Engineer: The target is a WYL domain-containing protein from Malonomonas rubra, possibly just one domain of it: MNFTELISQAGRQRRTVRLTFRGKVDEQQVESAELEPYNTREFGGKVSLFCLDVERCVCLNVDLASIIDAEITNHSFKPRFPVAF

The starting antibody Fv is: VH: EVQLVQSGAEVKEPGSSVKVSCKASGGTFRKDSISWVRQAPGQGLEWMGVILPMFDAKNYAQKFQGRVTITADESTTTVYMELSSLRSDDTALYYCARNSYSSDSALRFGKGLDPWGQGTLVTVSS VL: AIRMTQSPSSLSASVGDRVTITCRASQSISDDLNWYQQKPGKAPKVLIYGASKLQSGVPSRFSGSGSGTDFTLTISRLQPEDFATYYCQQDSRYPPSFGGGTKVEIK

Computed backbone of the complex, before any changes:
């Protein structure tokens, strides 16, 4: 499933997204985070999501290919950067 | 190389507040996620909260919610932690530390806290 | 919050000994487990991240293993500079949490 449309919808609605990802060391391991999505960009054939992890307070560029699942939450956010989807 | 240098030791009365500074150098400050961790005498490590200056994004451990405020000043590349309503069990070494994260495309939670500041001893008289 | 139980709380060992320290999480944390070394009067220093990945500059006598809930730090040949307190820390679930520490002392 391509999650780009769901993430773009969340950004336009100013809603956070719960993402589920593969682990870095063992791709069988699954992690999750609640994110504020801001934009996507393509570089070298890869599409990355620029976002904020709201719990850890870290800025991420997430490869969309690493995403296993995405769910729009019922939490709103006030953008700190332009949301451009 | 990122370095974190903290303000000096403080002695405080119960009920007062303390504000500890953590000056960063060698990094891109705005993008450095900084955590605060304390260590009571002879005790283990206790996570207090985190800030990311770029977003002015903050999160605090439940135990400290309402008493801790973490702020950042980009012009001096300094992070501050203020703890209010001090009591004797707040006596501890207070550390700032940078959250280290992989630059990989896959989302991961990181490579631990590195580096750490030297620590600031806050003593609350009883 | 995830509780991290570290054992033993202290141990005495001689230079050259093999030392093992364990850390147990109250629920699965995958491989999101870090190990820190803290010497008296000094800030902690990360040794291992992601359960088994050695931080740059850390001697190869340090190794980490485990996933899920049970994790081990091993020092294969204890050196004089290794007498310190060791902490595990989970970074899987917010908020991060530390184990209680293991003090390694000279016998």
């Amino acid at each position: 499933m391509n999650f780009t449309e769901l993430i773009s919808q969340a950004g336009r609605q100013r809603r956070t997204v719960r993402l589920t990802f593969r682990g870095k060391v063992d791709e069988q391991q699954v992690e999750s985070a609640e994110l504020e999505p801001y934009n996507t960009r393509e570089f070298g054939g890869k599409v990355s999501l620029f976002c904020l992890d709201v719990e850890r307070c870290v800025c991420l560029n997430v490869d969309l290919a690493s995403i296993i699942d995405a769910e729009i939450t019922n939490h709103s956010f006030k953008p700190r950067f332009p949301v451009a989807f | 190389e990122v370095q974190l240098v903290q303000s000096g030791a403080e002695v405080k009365e119960p009920g007062s507040s303390v504000k500890v500074s953590c000056k960063a150098s060698g990094g891109t400050f705005r993008k450095d996620s900084i955590s605060w961790v304390r260590q009571a005498p002879g005790q283990g490590l206790e996570w207090m909260g985190v800030i990311l200056p770029m977003f002015d994004a903050k999160n605090y451990a439940q135990k400290f919610q309402g008493r801790v405020t973490i702020t950042a000043d980009e012009s001096t590349t300094t992070v501050y932690m203020e703890l209010s309503s001090l009591r004797s069990d707040d006596t501890a070494l207070y550390y700032c530390a940078r959250n280290s994260y992989s630059s990989d495309s896959a989302l991961r939670f990181g490579k631990g806290l590195d580096p750490w500041g030297q620590g600031t001893l806050v003593t609350v008289s009883s | 919050a995830i509780r991290m139980t570290q054992s033993p709380s202290s141990l005495s060992a001689s230079v050259g000994d093999r030392v093992t320290i364990t850390c147990r999480a109250s629920q699965s944390i995958s491989d999101d487990l870090n190990w820190y070394q803290q010497k008296p009067g000094k800030a902690p220093k990360v040794l291992i991240y992601g359960a088994s990945k050695l931080q740059s500059g850390v001697p190869s006598r340090f190794s980490g293993s485990g996933s899920g809930t049970d994790f081990t730090l091993t020092i294969s040949r204890l050196q004089p500079e290794d007498f310190a307190t060791y902490y595990c820390q989970q970074d899987s679930r917010y908020p991060p949490s530390f184990g209680g520490g293991t003090k390694v002392e000279i016998k």

Where does it sit?

Analyst: Against strands bearing Glu31 and Cys57 to Asp63, and loops bearing Gln29, Glu55, Arg56, Arg80 and Phe81. Target residues are unprefixed; H: and L: mark the antibody's heavy and light chains, each numbered sequentially. Every structure and outcome here is a model prediction, and experiments might disagree.

Engineer: Each design is made from, and compared with, the best so far, the incumbent. Up, down or flat: binding after H:Phe109His and L:Tyr94His?

Analyst: Up, as predicted, so this becomes the incumbent. In CDR-H3, H:Phe109 has no stable contact, whereas histidine hydrogen-bonds to Glu31 and rests against Arg56. In CDR-L3, L:His94 keeps tyrosine's contact with Glu55 and adds a hydrogen bond to its backbone. Small polar rings plausibly suit this charged patch, though either mutation could be responsible.

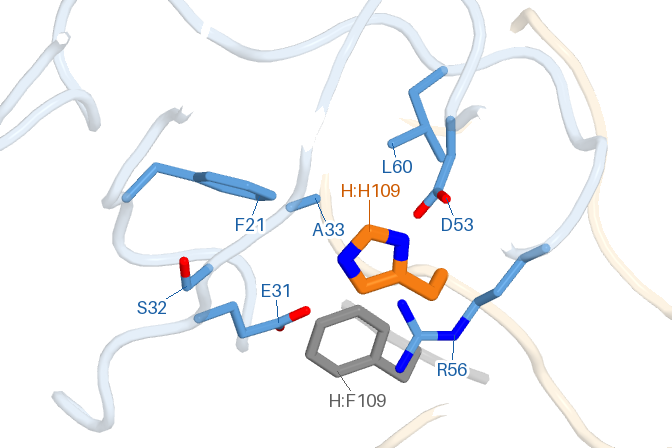
H:Phe109His near Glu31 and Arg56, with the old side chain gray, the new one orange and target residues blue. These views use one predicted model apiece and draw its polar contacts as dashes; the discussion ignores those that don't recur across predictions.

Engineer: Is binding worse or better with H:Phe55Tyr, H:Ser103Lys and H:His109Ile?

Analyst: Worse, by prediction. In CDR-H2, H:Phe55 nestles among Tyr38, Phe50, Leu52, Cys59, Arg80 and Phe81. Tyrosine keeps only Arg80 and Phe81, perhaps because its hydroxyl fits that largely hydrophobic pocket poorly. H:Lys103 loses serine's backbone hydrogen bond to Asn61, and H:Ile109 loses both Glu31 and Arg56.

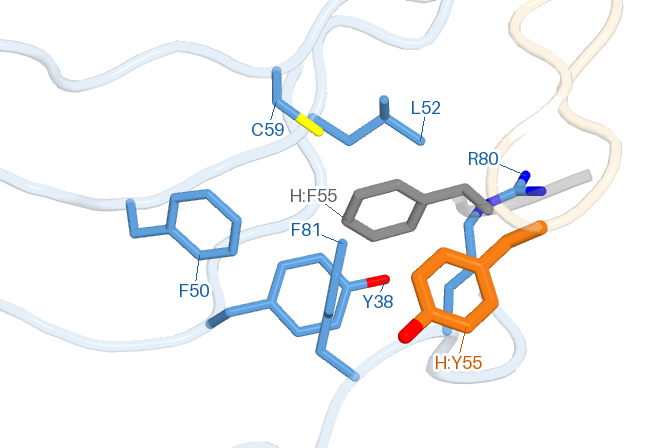
H:Phe55Tyr with Tyr38, Phe50, Leu52, Cys59, Arg80 and Phe81.

Engineer: Tell me if H:Leu107Phe, H:Arg108Gln and L:Asp32Gly compromise binding.

Analyst: No, predicted binding is about the same, and the incumbent stays. H:Phe107 lies against Phe21, Gly23, Lys24 and Ser66, where leucine only grazes the loop. H:Gln108 gives up a faint touch on Leu60. L:Gly32 in CDR-L1 removes repulsion from Glu31 but also a salt bridge with Lys24, and L:Asp91 loses its bridge to Arg56. Gains and losses may cancel.

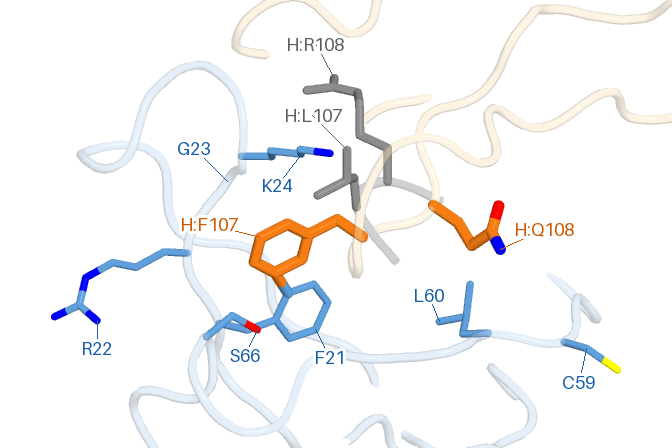
H:Leu107Phe and H:Arg108Gln with Phe21, Gly23, Lys24, Leu60 and Ser66.

Engineer: Is binding gained or reduced with H:Phe55Leu, H:Arg108Tyr and L:Asp31Ser?

Analyst: Gained, in the model, and all three carry forward. H:Arg108 merely brushes Leu60; tyrosine settles among Phe21, Gly23, Lys24, Glu31 and Val62 and hydrogen-bonds to the Asp63 backbone. A ring with a polar tip seems suited to that mixed surface. H:Leu55 keeps Leu52, Arg80 and Phe81 but leaves the rest of its pocket. L:Ser31 trades a Lys24 salt bridge for a backbone hydrogen bond to Gln29.

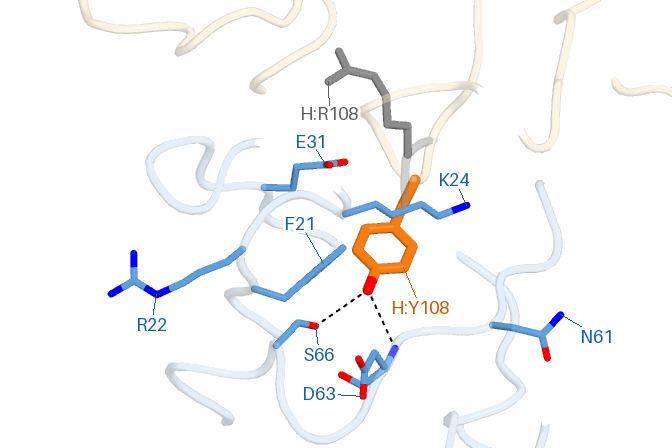
H:Arg108Tyr with Phe21, Lys24, Glu31, Asn61 and Asp63.

Engineer: Consider H:Tyr101Trp and L:Ser30Leu. Do they raise, lower or preserve binding?

Analyst: They lower predicted binding. H:Trp101 keeps tyrosine's contact with Val58 and adds Arg56. L:Leu30 touches Val30 but loses serine's Gln29 contact and its hydrogen bond to the Val30 backbone. Extra bulk may not repay that lost bond.

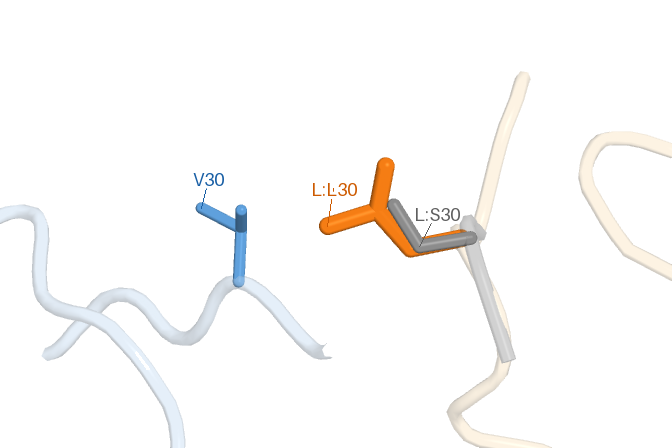
L:Ser30Leu beside Val30, with the old binder laid onto the new pose.

Engineer: H:Leu55Phe, H:Tyr108Arg and L:Asp32Ser: good idea or bad idea for binding?

Analyst: Bad idea; modelled binding drops and the pose shifts. H:Phe55 refills its pocket, but H:Arg108 only skims Phe21, Gln29 and Glu31, and L:Ser32 loses a faint Gln29 contact. This hints that the tyrosine matters more than a fuller pocket.

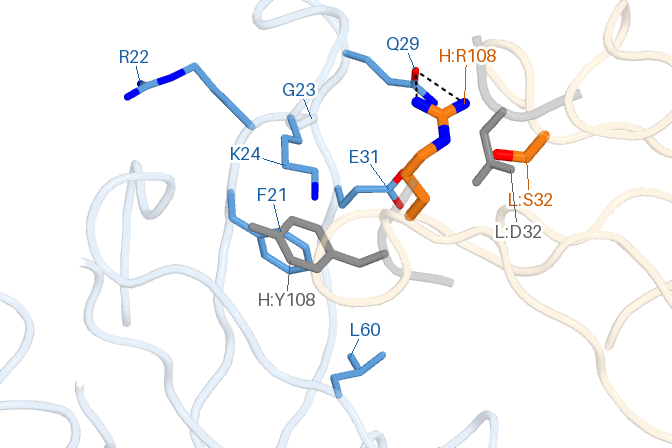
H:Tyr108Arg and L:Asp32Ser with Phe21, Lys24, Gln29 and Glu31.

Engineer: Up, down or flat: binding after H:Lys111Glu, L:Lys53Arg and L:Ser92Phe?

Analyst: Up in the prediction, making this the incumbent. L:Phe92 exchanges serine's backbone hydrogen bond to Arg56 for contact along Val30, Glu31 and Ser32, plausibly laying its flat ring over the strand. L:Arg53 in CDR-L2 newly reaches Val25, while H:111 has no stable contact as either residue. H:Tyr101 also leaves Val58 to hydrogen-bond with Lys24. The credit can't be divided.

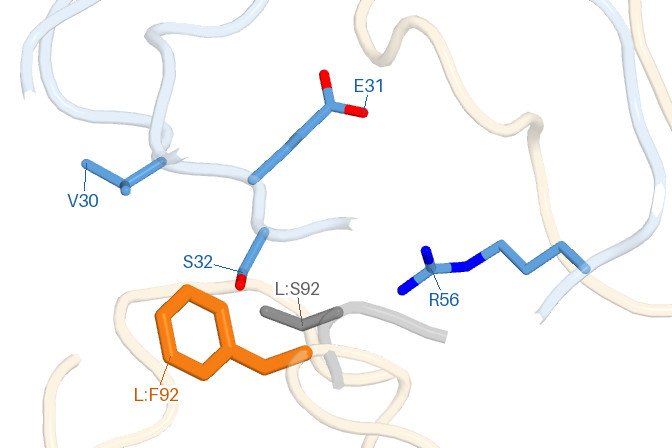
L:Ser92Phe with Val30, Glu31, Ser32 and Arg56.

Engineer: Is binding worse or better with H:Ser33Pro, H:Tyr101Phe and L:Asp91Thr?

Analyst: Predicted to be worse. Each removes a polar interaction. Proline in CDR-H1 cannot make serine's hydrogen bond to the Cys57 backbone. H:Phe101, lacking the hydroxyl, loses Lys24 and leans on Val58. Neutral L:Thr91 keeps a backbone hydrogen bond to Arg56 but forfeits the salt bridge.

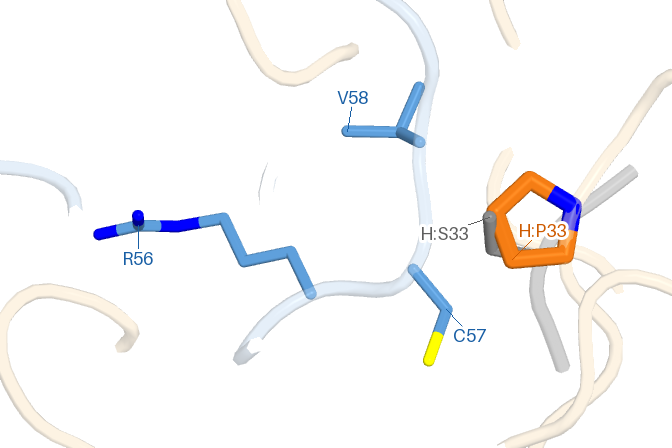
H:Ser33Pro with Arg56, Cys57 and Val58.

Engineer: Tell me if H:Leu107Gly and L:His94Tyr compromise binding.

Analyst: Yes, predicted binding is severely compromised. Glycine has no side chain to replace leucine against Gln29 and Glu31, and may loosen the loop. L:Tyr94 still meets Glu55 and Arg56 but lacks histidine's hydrogen bond to the Glu55 backbone. H:Tyr101 and H:Ala106 also lose their bonds to Lys24.

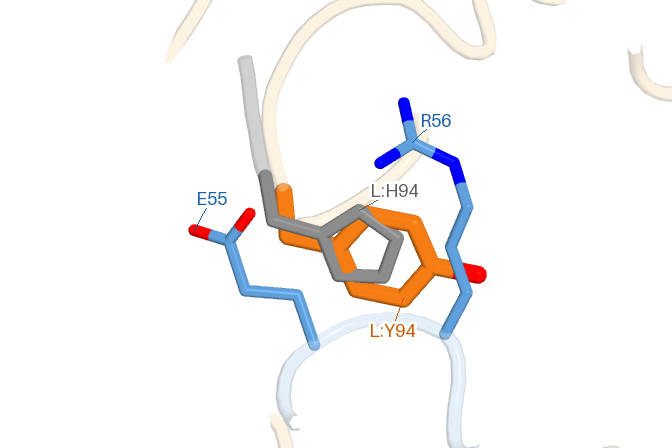
L:His94Tyr with Glu55 and Arg56.

Engineer: Is binding gained or reduced with H:Leu52Ile, H:Asn59Arg and L:Arg93Tyr?

Analyst: Sharply reduced, in the model. H:Ile52 keeps Cys57 and adds Val58. The longer H:Arg59 hydrogen-bonds to the backbone of Val54 instead of Glu55. L:Tyr93 removes a positive charge near Arg18 and grazes Arg56. Elsewhere, H:Val50 loses Arg56, H:Ala57 loses Cys57 and H:Tyr101 loses Lys24, but the contacts don't clearly explain so large a fall.

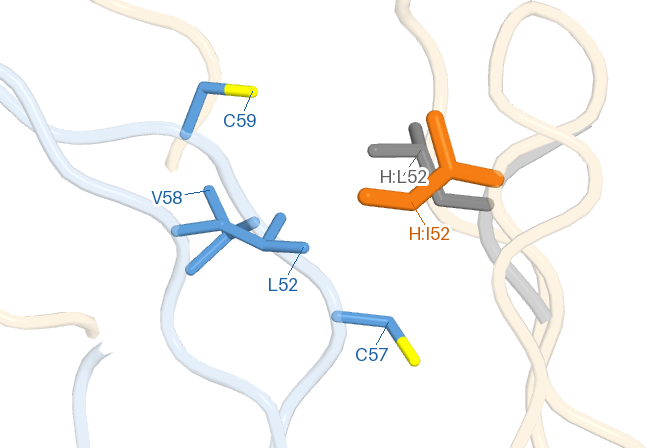
H:Leu52Ile with the target's Leu52, Cys57, Val58 and Cys59.

Engineer: Consider H:His109Asp and L:Phe92Leu. Do they raise, lower or preserve binding?

Analyst: They lower it, by prediction. H:His109 lies against Glu31 and Arg56. Aspartate instead contacts Gly23 through Val25 and, despite new hydrogen bonds to that loop's backbone, puts a negative charge near Glu31, which is probably unfavorable. L:Leu92 keeps Glu31 and gains a backbone bond to Arg56, but loses Val30 and Ser32.

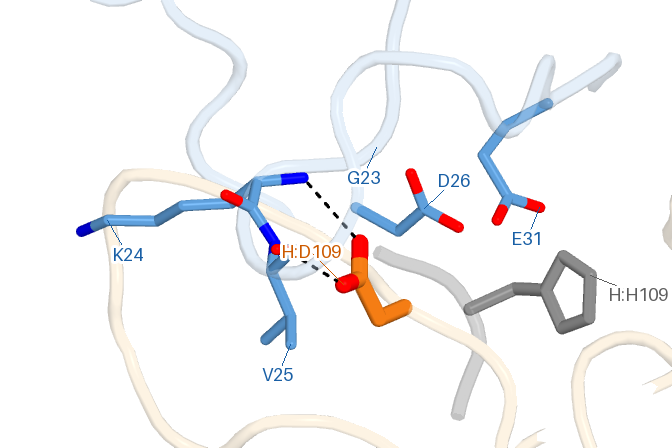
H:His109Asp with Gly23 through Asp26 and Glu31, the old binder laid onto the new pose.

Engineer: H:Ser102His, H:Tyr108Asp and L:Phe92Val: good idea or bad idea for binding?

Analyst: Bad idea; computed binding falls and the pose moves. H:Asp108 hydrogen-bonds to the backbone from Lys24 to Asp26, but abandons Phe21, Asn61, Val62 and Asp63, and again brings acid near Glu31. L:Val92 replaces the ring's strand contacts with a backbone bond to Arg56. H:102 stays marginal, brushing Val58 and Cys59 instead of Lys24.

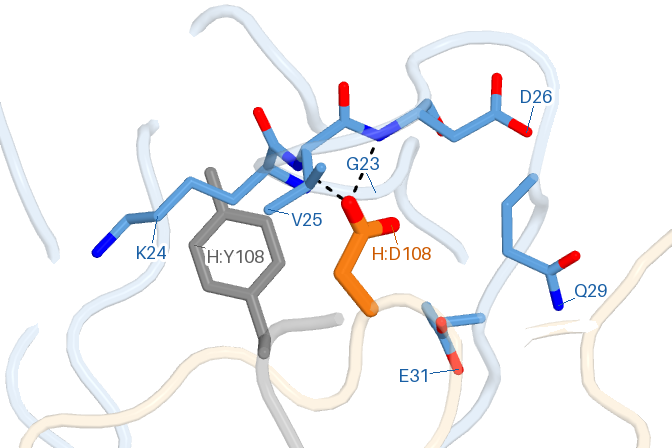
H:Tyr108Asp with Gly23 through Asp26, Gln29 and Glu31, the old binder laid onto the new pose.

Engineer: Up, down or flat: binding after H:Tyr108Arg and L:Arg93Lys?

Analyst: Down, the model says. H:Arg108 contacts only Leu60, surrendering tyrosine's whole network. L:Lys93 keeps its charge, but no longer sits near Arg18 and just grazes Arg56. With that mutation so conservative, losing the tyrosine is the likelier cause.

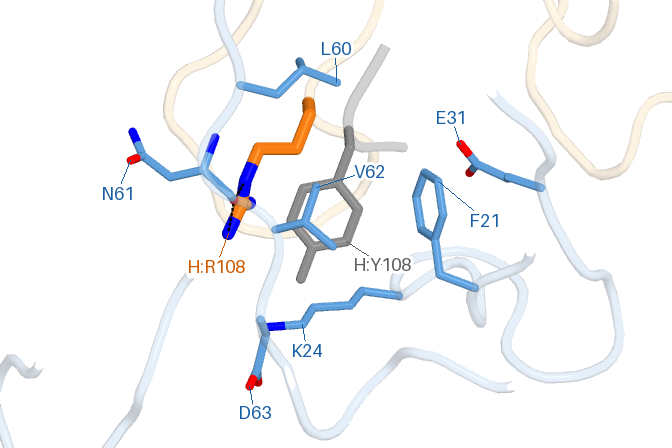
H:Tyr108Arg with Phe21, Lys24, Glu31 and Leu60 through Asp63.

Engineer: Is binding worse or better with H:Ala57Tyr and L:Phe92Tyr?

Analyst: Far worse, as modelled. H:Tyr57 extends alanine's Cys57 contact to Leu52, Val54 and Arg80. Yet L:Tyr92, only a hydroxyl larger than phenylalanine, leaves Val30 through Ser32 for a backbone bond to Arg56, and H:Tyr101 and H:Ala106 release Lys24. Added bulk at either position may disturb the fit.

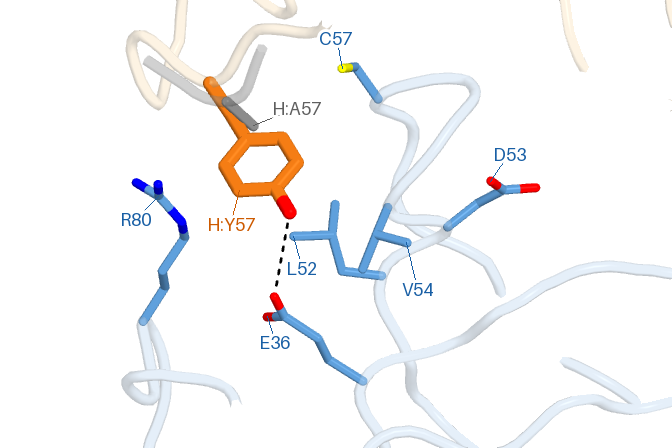
H:Ala57Tyr with Leu52, Val54, Cys57 and Arg80.

Engineer: Tell me if H:Tyr108Arg, H:His109Phe and L:Ser31Asp compromise binding.

Analyst: Yes, heavily, in the prediction. All three restore starting residues. H:Arg108 reaches Phe21 and Leu60 and forms a salt bridge with Asp53, but loses most of tyrosine's contacts and nears the positive Arg56. H:Phe109 touches Glu31 and Leu60, losing Arg56 and the backbone bond to Glu31. L:Asp31 sits more firmly against Gln29 but brings its charge close to Glu31. The new bridge apparently cannot compensate.

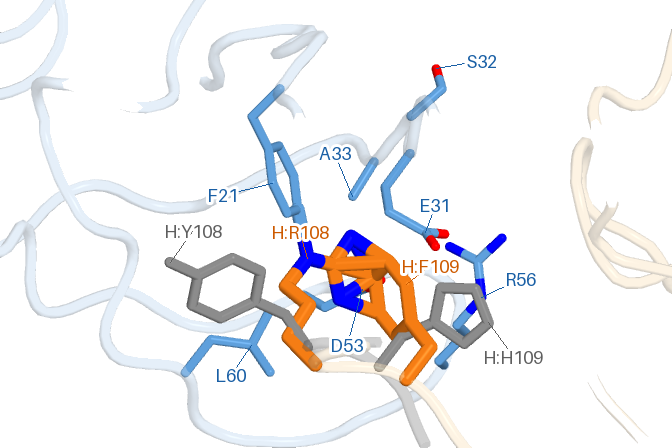
H:Tyr108Arg and H:His109Phe with Phe21, Glu31, Asp53, Arg56 and Leu60.

Engineer: Is binding gained or reduced with H:Asn59Gly, H:Leu107Phe and L:Ser30Thr?

Analyst: Greatly reduced, by prediction. H:Gly59 loses asparagine's hold on Glu55. H:Phe107 leaves Gln29 and Glu31 and only skims Asn61 and Asp63, while the Lys24 bonds disappear. L:Thr30 preserves serine's interactions with Val30, so the heavy-chain mutations look more responsible. Since H:Phe107 appeared earlier without a net loss, its effect may depend on its neighbors.

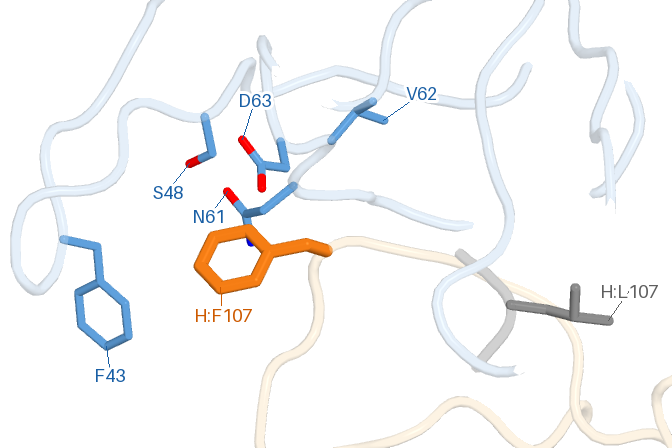
H:Leu107Phe with Asn61, Val62 and Asp63, the old binder laid onto the new pose.

Engineer: Consider H:Asp56Glu, H:Ser103Asn and L:Gly50Leu. Do they raise, lower or preserve binding?

Analyst: They lower modelled binding. H:56 grazes Arg80 either way, and H:Asn103 loses a faint Lys24 contact. L:Leu50 presses against Val25 and Gln29, where glycine hardly reaches Gln29. It may crowd that loop, because H:Tyr101 and H:Ala106 lose their bonds to Lys24.

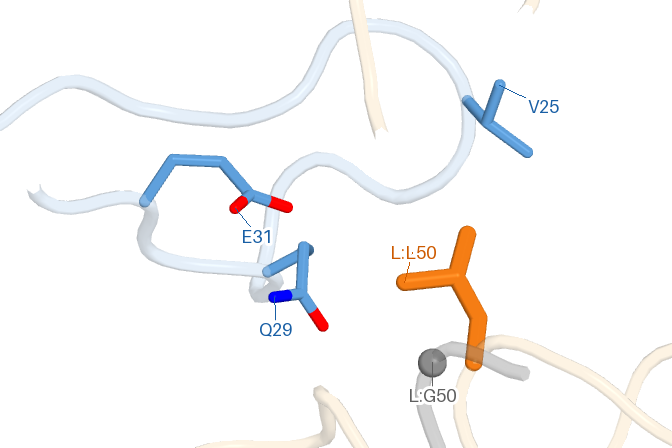
L:Gly50Leu with Val25, Gln29 and Glu31.

Engineer: Which design is best overall?

Analyst: The seventh, predicted to bind far better than the start, with a confidently modelled interface. It carries H:Phe55Leu, H:Arg108Tyr, H:Phe109His, H:Lys111Glu, L:Asp31Ser, L:Lys53Arg, L:Ser92Phe and L:Tyr94His.

Its sequence is: VH: EVQLVQSGAEVKEPGSSVKVSCKASGGTFRKDSISWVRQAPGQGLEWMGVILPMLDAKNYAQKFQGRVTITADESTTTVYMELSSLRSDDTALYYCARNSYSSDSALYHGEGLDPWGQGTLVTVSS VL: AIRMTQSPSSLSASVGDRVTITCRASQSISSDLNWYQQKPGKAPKVLIYGASRLQSGVPSRFSGSGSGTDFTLTISRLQPEDFATYYCQQDFRHPPSFGGGTKVEIK

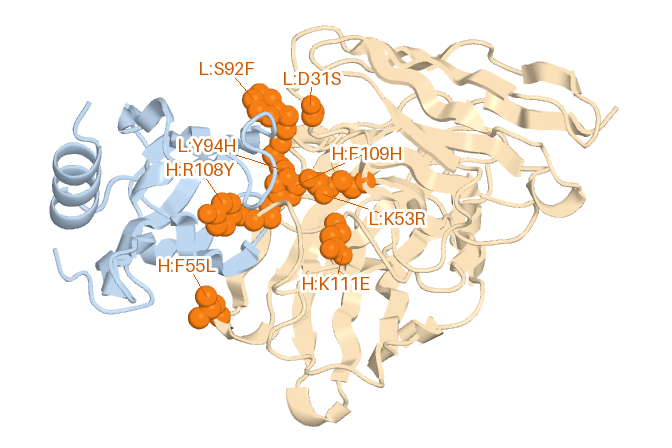
The final complex, target pale blue and binder pale orange, with side chains that differ from the start as orange spheres.

Engineer: What does this target want from a binder?

Analyst: The predictions favor tyrosine at H:108, spanning Phe21, Glu31 and Val62 and bonding to the Asp63 backbone. Around it, they favor histidine at H:109 against Glu31 and Arg56, leucine at H:107, and phenylalanine at L:92 along Val30 to Ser32. H:55 takes a hydrophobic side chain beside Leu52 and Phe81, where leucine suffices.

They also favor polar side chains that reach the target's backbone: H:Ser33 to Cys57, H:Asn59 and L:His94 to Glu55, and L:Ser30 to Val30. L:Asp91 pairs with Arg56, and H:Tyr101 and the H:Ala106 backbone hold Lys24, bonds that many weaker designs lose.

The predictions disfavor new acids near Glu31, charged replacements for H:Tyr108, glycine at H:59 or H:107, and added bulk at H:57 or L:50. Because mutations always come in groups, each preference remains an inference.